# Designing a nanobody against a GFA family protein

The target is a GFA family protein from Actinomycetota, possibly a single domain of it.

Target sequence: MSEPFLSVAQCHCTNCKKISGGTGTVNGRVPREAIRVLAGDQLLRTFQPTEGTAKTFCSGCGSNLFGGGWPASKQASVRLSAIDSPVEDKPESHIFVRSAAPWETLPDDGIPRYEVRPSS

The starting binder is a 124-residue nanobody: QVQLVESGGGLVQPGGSLRLSCAASGFTFSTADMGWFRQDPGKEREFVAALRSRDGRTAYADSVKGRFTISRDNAKNTLYLQMNNPKPEDTAVYYCARLYLIHLPGGGILIPYWGQGTQVTVSS

The predicted pose of the binder on its target:
């Protein structure tokens, strides 16, 4: 058992740019049961965009927390920016790079870039 | 690889005391946030206690406040749960966990790793 995430990707899609207010979101995929809400569930709000998966955020502070269909889906996404504990995991890929912001140059980080997402 | 091994469980009388240990390896223990959970057969695991490494802040389930104390020894890579004045309702399998705290006031957590558990039985 190595890392908390099944996979980690930076998503450059239009929805992820808008919810981040920047170049997109860095998302860690996890089994649904790995996410536990012990208190504060009254602060959770969900936004369902016209296209894409629901975004769960904190109504108290505005932080985007979960995606990937949580809590209904067997797997979910956690935004790495929402984790207060130390996390050293890094993206393994860039996805939806066809939608990357015109004001940024994609990092020369040597990881795969996908116009949409990995074929499979 | 991450390993969490609980020990110290057993039979204890109400009003007595018991200390659980969790030996950790495969990650930097001194900076990790850690916690204890417990589970009755057929039920979901419930939160018992958490310890934030950065400042030592603790949190406890209401049912154990004032009776249980979470602590750590970074030199031994060991997490502890001191169980004072246990009650029959504290009977459960106790699990050690590495936590990732999520920025949700009140307590969002990500729990990627669990120990195997140690049985605590409080005689009635």
């Amino acid at each position: 058992m190595s890392e908390p995430f099944l996979s980690v990707a930076q998503c450059h899609c239009t929805n992820c740019k808008k919810i981040s207010g920047g170049t997109g979101t860095v998302n860690g995929r996890v089994p649904r049961e790995a996410i536990r809400v012990l208190a504060g569930d009254q602060l959770l709000r969900t936004f369902q965009p016209t296209e894409g998966t629901a975004k769960t955020f904190c109504s108290g502070c505005g932080s985007n927390l979960f995606g990937g269909g949580w809590p209904a889906s067997k797997q979910a996404s956690v935004r790495l920016s929402a984790i207060d504990s130390p996390v050293e995991d890094k993206p393994e890929s860039h996805i939806f790079v066809r939608s990357a912001a015109p004001w940024e140059t994609l990092p020369d980080d040597g990881i795969p870039r996908y116009e949409v997402r990995p074929s499979s | 690889q991450v390993q969490l091994v609980e020990s110290g469980g057993g039979l204890v009388q109400p009003g007595g005391s018991l200390r659980l240990s969790c030996a950790a390896s495969g990650f930097t223990f001194s900076t990790a946030d850690m916690g204890w959970f417990r589970q009755d057969p057929g039920k979901e695991r419930e939160f018992v206690a958490a310890l934030r490494s950065r400042d030592g802040r603790t949190a406890y389930a209401d049912s154990v406040k004032g009776r249980f104390t979470i602590s750590r020894d970074n030199a031994k890579n060991t997490l502890y749960l001191q169980m004072n004045n246990p009650k029959p309702e504290d009977t459960a399998v106790y699990y050690c966990a590495r936590l990732y705290l999520i920025h949700l006031p009140g307590g969002g957590i990500l729990i990627p790793y669990w120990g195997q558990g140690t049985q605590v039985t409080v005689s009635s």

The target's site includes a strand around Arg36 and Leu38, a loop around Asp84 and Ser85, the N-terminus, and nonpolar residues such as Leu44, Leu65 and Phe66. The binder engages it mainly through CDR3, home to all the changes below at positions 99 to 113. Numbering runs sequentially along each chain, without an antibody scheme.

Every structure and binding outcome here comes from computation, not experiment.

## Variant 1

Changing tyrosine 100 to lysine, proline 105 to isoleucine, isoleucine 109 to tyrosine and leucine 110 to phenylalanine gives far looser predicted binding. The original residues make largely nonpolar contacts, with Tyr100 against target Pro4, Ile83 and Val87, where a charge plausibly fits poorly. The variant cannot be placed reliably, however, and no single change can be blamed.

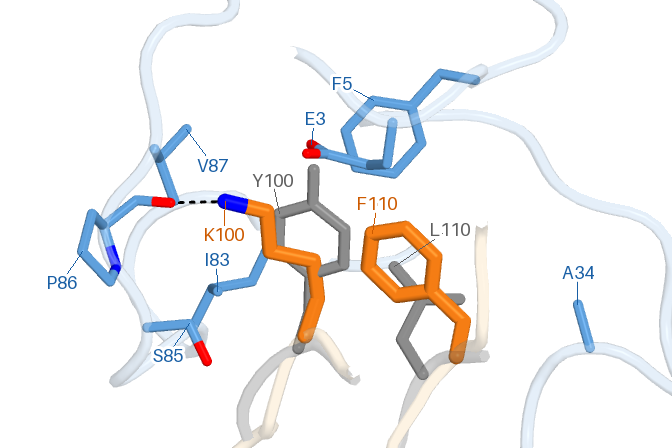
Leucine 110 to phenylalanine and tyrosine 100 to lysine near target Phe5, Ala34, Ile83 and Val87, with old side chains gray, new ones orange and target residues blue. Dashes in these pictures mark polar contacts in a single prediction; only those that persist from model to model count as bonds in the text.

## Variant 2

Should the binder carry aspartate 33 to serine, in CDR1, its affinity is expected to fall. Asp33 hydrogen-bonds to target Ser85, which the shorter serine only grazes. Other contacts rearrange too, but the lost bond is a likely cause.

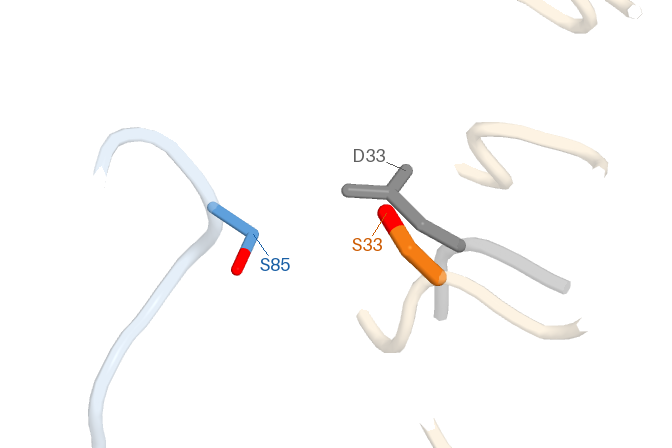
Aspartate 33 to serine beside target Ser85.

## Variant 3

Together, aspartate 33 to histidine, leucine 101 to histidine, leucine 110 to tyrosine and tyrosine 113 to phenylalanine make the modelled binder stick less tightly. The pose shifts, and Tyr110 lies against target Leu38, away from the leucine's partners Phe5, Val30 and Ala34. Phe113 lacks the hydroxyl for bonding to the target's N-terminal backbone. His33 touches target Ser85 without a hydrogen bond, echoing variant 2, though its share of the loss is unknown.

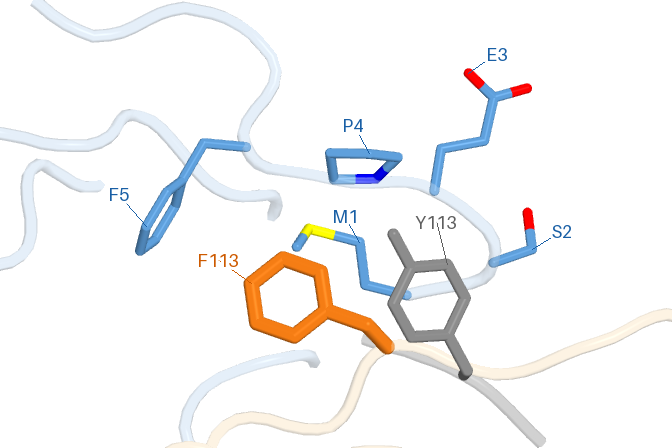
Tyrosine 113 to phenylalanine beside target Met1 through Phe5.

## Variant 4

The set of isoleucine 102 to methionine, proline 105 to methionine, glycine 107 to isoleucine and isoleucine 109 to lysine is predicted to underperform the running best badly. Ile102 had touched target Phe66, while Gly107 and Ile109 made backbone bonds to target Leu38 and Arg36. Replacing proline and glycine may reshape the loop, and lysine may repel Arg36, but no dependable pose emerges to test either idea.

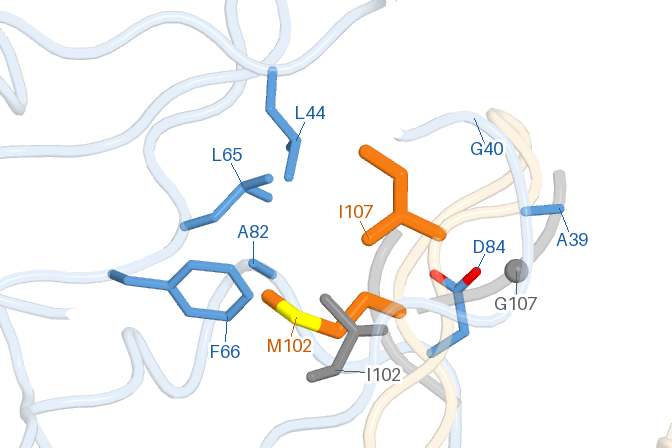
Glycine 107 to isoleucine and isoleucine 102 to methionine near target Ala39, Gly40, Leu65 and Phe66.

## Variant 5

Swapped into the running best, leucine 101 to phenylalanine leaves computed binding about the same. Both residues bond to target Asp84 and Ser85 through their own backbone, which probably explains the tolerance.

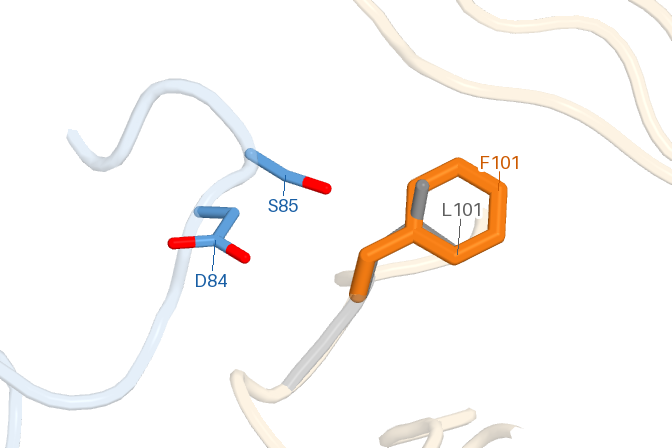
Leucine 101 to phenylalanine beside target Asp84 and Ser85.

## Variant 6

The predicted outcome for leucine 99 to phenylalanine with glycine 106 to histidine is a large loss. Before and after, position 99 only brushes target Ser85, and position 106 skims the area around target Ala39 and Gly40. The contacts do not explain the drop, though larger side chains might strain the loop.

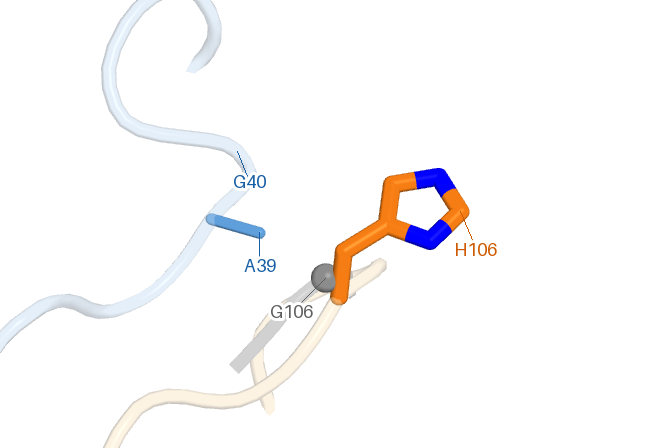
Glycine 106 to histidine beside target Ala39 and Gly40.

## Variant 7

With leucine 101 to aspartate and leucine 104 to methionine, the binder is predicted to hold the target more loosely. Asp101 keeps the backbone bonds but brings negative charge near target Asp84. Met104 retains target Val37, Leu44 and Leu65 but loses Cys58, and binder Phe47 leaves target Leu38. Either change could be responsible.

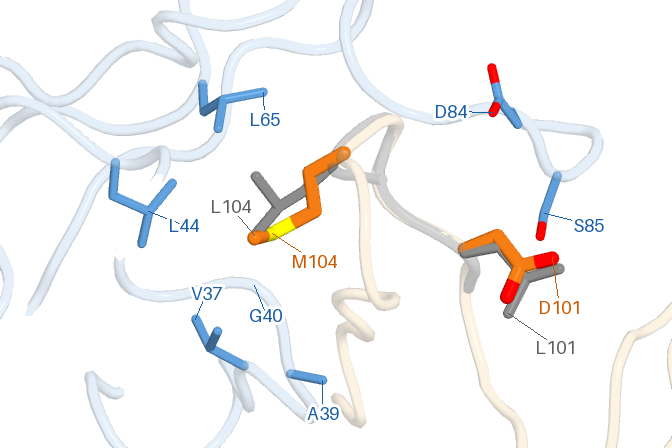
Leucine 104 to methionine and leucine 101 to aspartate near target Val37, Leu44, Leu65 and Asp84.

## Variant 8

If the binder carries histidine 103 to glutamate, its predicted affinity rises, and this variant becomes the running best. The local chemistry does not explain why: glutamate loses histidine's backbone bond to target Ala82 and sits near the like-charged Asp84, although it still hydrogen-bonds there. The benefit may lie elsewhere, since binder Tyr100 gains target Phe5 and a bond to Asp89, and binder Ile102 reaches Ala82.

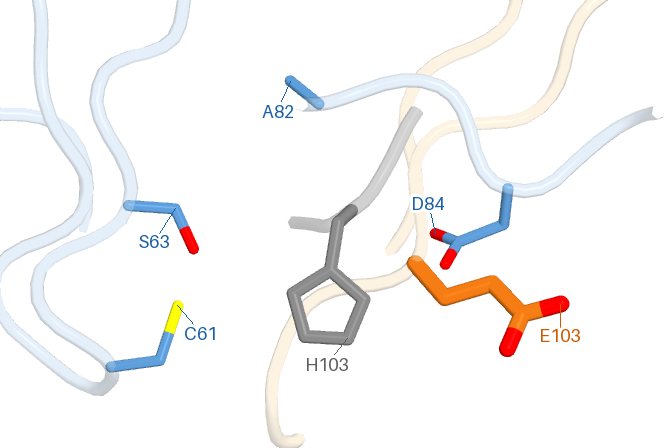
Histidine 103 to glutamate among target Cys61, Ser63, Ala82 and Asp84.

## Variant 9

Combining leucine 104 to valine, glycine 108 to leucine, leucine 110 to lysine and isoleucine 111 to tyrosine makes the modelled binder stick far less tightly.

In the running best, CDR3 lies one residue along from its starting alignment: Gly108 pairs with the backbone of target Leu38 and Ala39, Leu110 pairs with Arg36, and Ile111 touches Val78. Here the pose shifts, pairing Leu108 with Arg36 and Lys110 with Ala34. Tyr111 leaves target Val78, and the shorter Val104 loses Cys58 and Leu65. A new salt bridge from binder Arg52 to target Asp84 apparently cannot compensate.

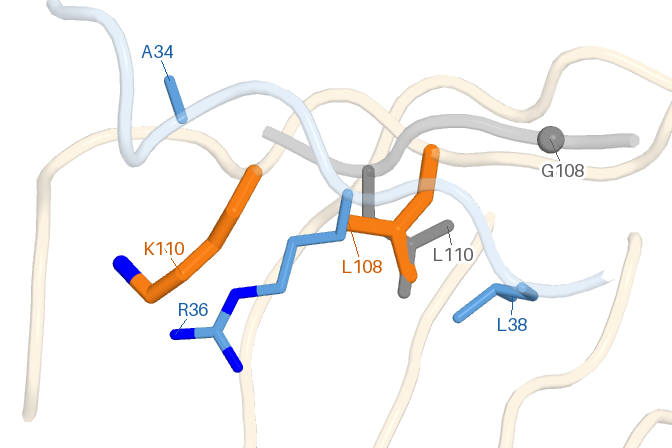
Glycine 108 to leucine and leucine 110 to lysine near target Ala34, Arg36 and Leu38, with the old binder laid onto the new pose.

## Variant 10

The pair glycine 108 to valine and tyrosine 113 to glutamate outperforms the running best in the predictions and replaces it. Val108 preserves the backbone bonds and adds nonpolar contact with target Leu38, and valine generally suits a strand. Glu113 keeps only Pro4 among the tyrosine's N-terminal target partners. Valine looks the likelier contributor, but neither change is tested alone.

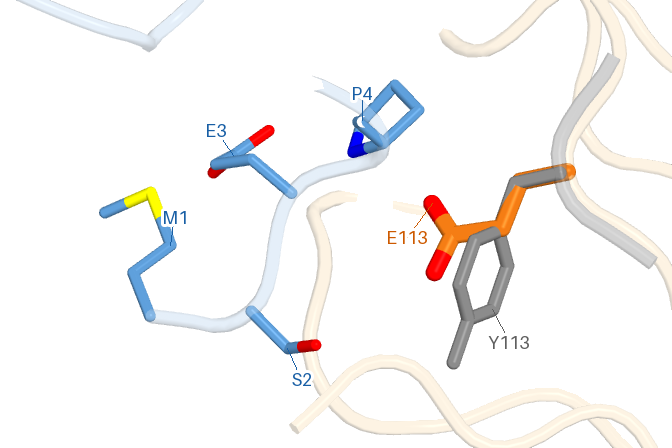
Tyrosine 113 to glutamate beside target Met1 through Pro4.

## Variant 11

Introducing isoleucine 111 to leucine hardly alters predicted binding, so isoleucine stays. Leucine gives up target Ile35 but keeps Val78, suggesting that a similarly sized nonpolar side chain suffices.

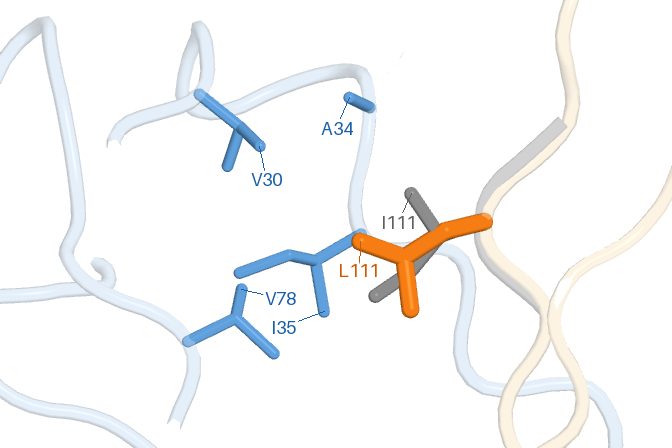
Isoleucine 111 to leucine among target Val30, Ala34, Ile35 and Val78.

## Variant 12

For leucine 101 to valine with glycine 106 to isoleucine, the computed outcome is a loss. Val101 keeps its backbone bonds and Ile106 adds contact with target Leu43, so the contacts offer no explanation. As in variant 6, the loop may miss glycine's flexibility, although both variants contain a second change.

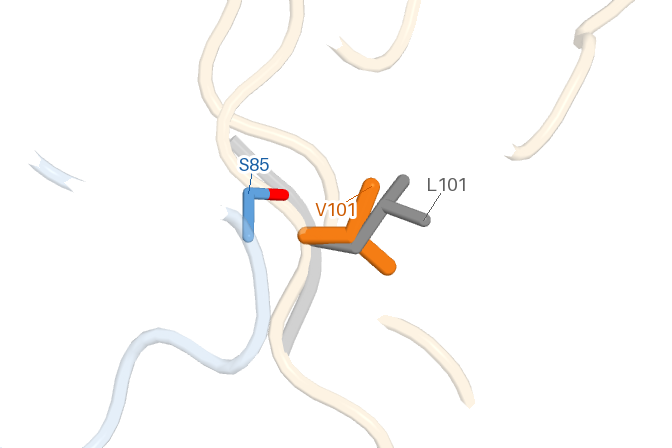
Leucine 101 to valine beside target Ser85.

## Variant 13

With isoleucine 111 to arginine, the binder is expected to hold the target far more loosely. Arg111 abandons target Ile35 and Val78 for Ala34, and the strand pairing slips. Binder Asp33 also loses its bond to target Ser85, and binder Tyr100 loses Val87. Since leucine is tolerated, the likely problem is a long, charged side chain at a nonpolar spot.

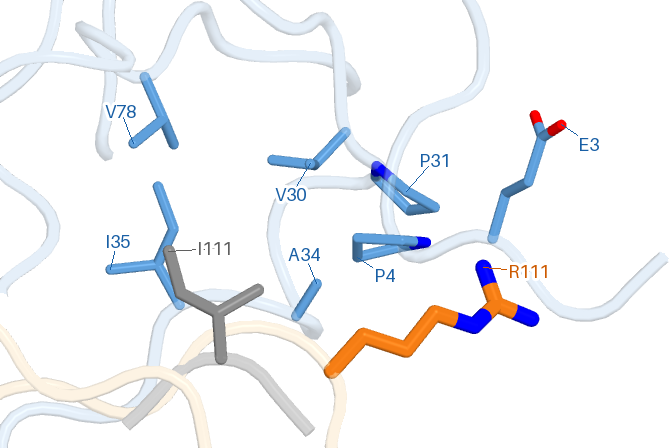
Isoleucine 111 to arginine near target Val30, Ala34, Ile35 and Val78.

## Variant 14

Should the binder carry leucine 110 to methionine, its predicted affinity holds steady, and leucine is kept. Methionine, also nonpolar, preserves the backbone bond to target Arg36 and the contact with Leu38. Binder Val108 loses touch with Leu38 at little apparent cost, which tempers the explanation for variant 10.

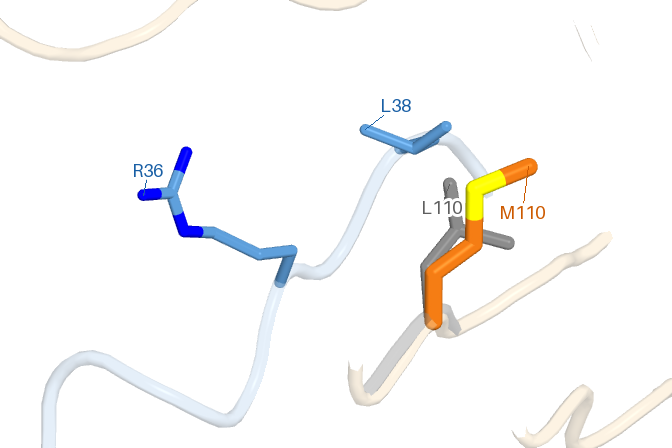
Leucine 110 to methionine beside target Arg36 and Leu38.

## Variant 15

Together, serine 53 to alanine, leucine 101 to methionine, proline 112 to valine and glutamate 113 to leucine make the modelled binder stick more tightly, and all are carried forward. Position 53, in CDR2, has no lasting target contact either way, and Met101 keeps the usual backbone bonds. Pro112 rested against target Arg36, whereas Val112 forms a backbone bond with Ala34, plausibly because it has the amide hydrogen that proline lacks. Leu113 touches target Glu3 as well as Pro4, without glutamate's like charge. Binder Tyr100 loses its bond to target Asp89, so that bond seems dispensable. No single change can claim the gain.

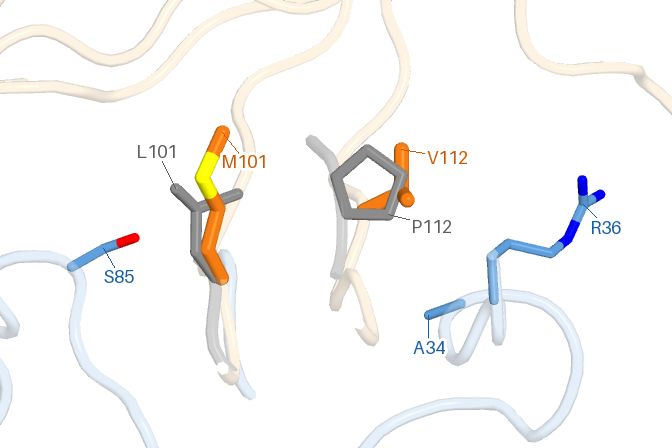
Leucine 101 to methionine and proline 112 to valine near target Ala34, Arg36 and Ser85.

## What the target wants

Variant 15 is the best design overall, with a confidently modelled interface and far better predicted binding than the start. It carries the new residues Ala53, Met101, Glu103, Val108, Val112 and Leu113.

Final sequence: QVQLVESGGGLVQPGGSLRLSCAASGFTFSTADMGWFRQDPGKEREFVAALRARDGRTAYADSVKGRFTISRDNAKNTLYLQMNNPKPEDTAVYYCARLYMIELPGGVILIVLWGQGTQVTVSS

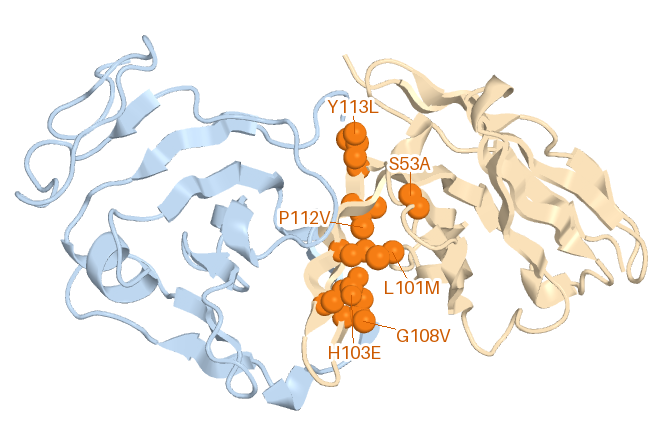
The final complex, with the target pale blue, the binder pale orange and side chains that differ from the start as orange spheres.

The predictions favor a CDR3 that pairs along the target's strand, with the backbone of binder Val108, Leu110 and Val112 bonding to target Leu38 and Ala39, Arg36, and Ala34, respectively. Binder position 101 holds target Asp84 and Ser85 through its backbone and accepts leucine or phenylalanine, with methionine in the final design.

Nonpolar side chains fill out the modelled interface. Binder Tyr100 covers target Pro4, Ile83 and Val87, Ile102 and Ile109 meet Phe66, and Leu104 meets Cys58 and Leu65. Position 110 takes leucine or methionine against target Leu38, and position 111 takes isoleucine or leucine against Val78. Among polar residues, the predictions prefer aspartate at 33, bonded to target Ser85, and glutamate over histidine at 103.

The clearest changes to avoid are arginine at 111 and serine at 33. Replacing Tyr100, Leu104, Pro105, Gly106, Gly107 or Ile109 also calls for caution, though the predicted losses there all come from combined changes.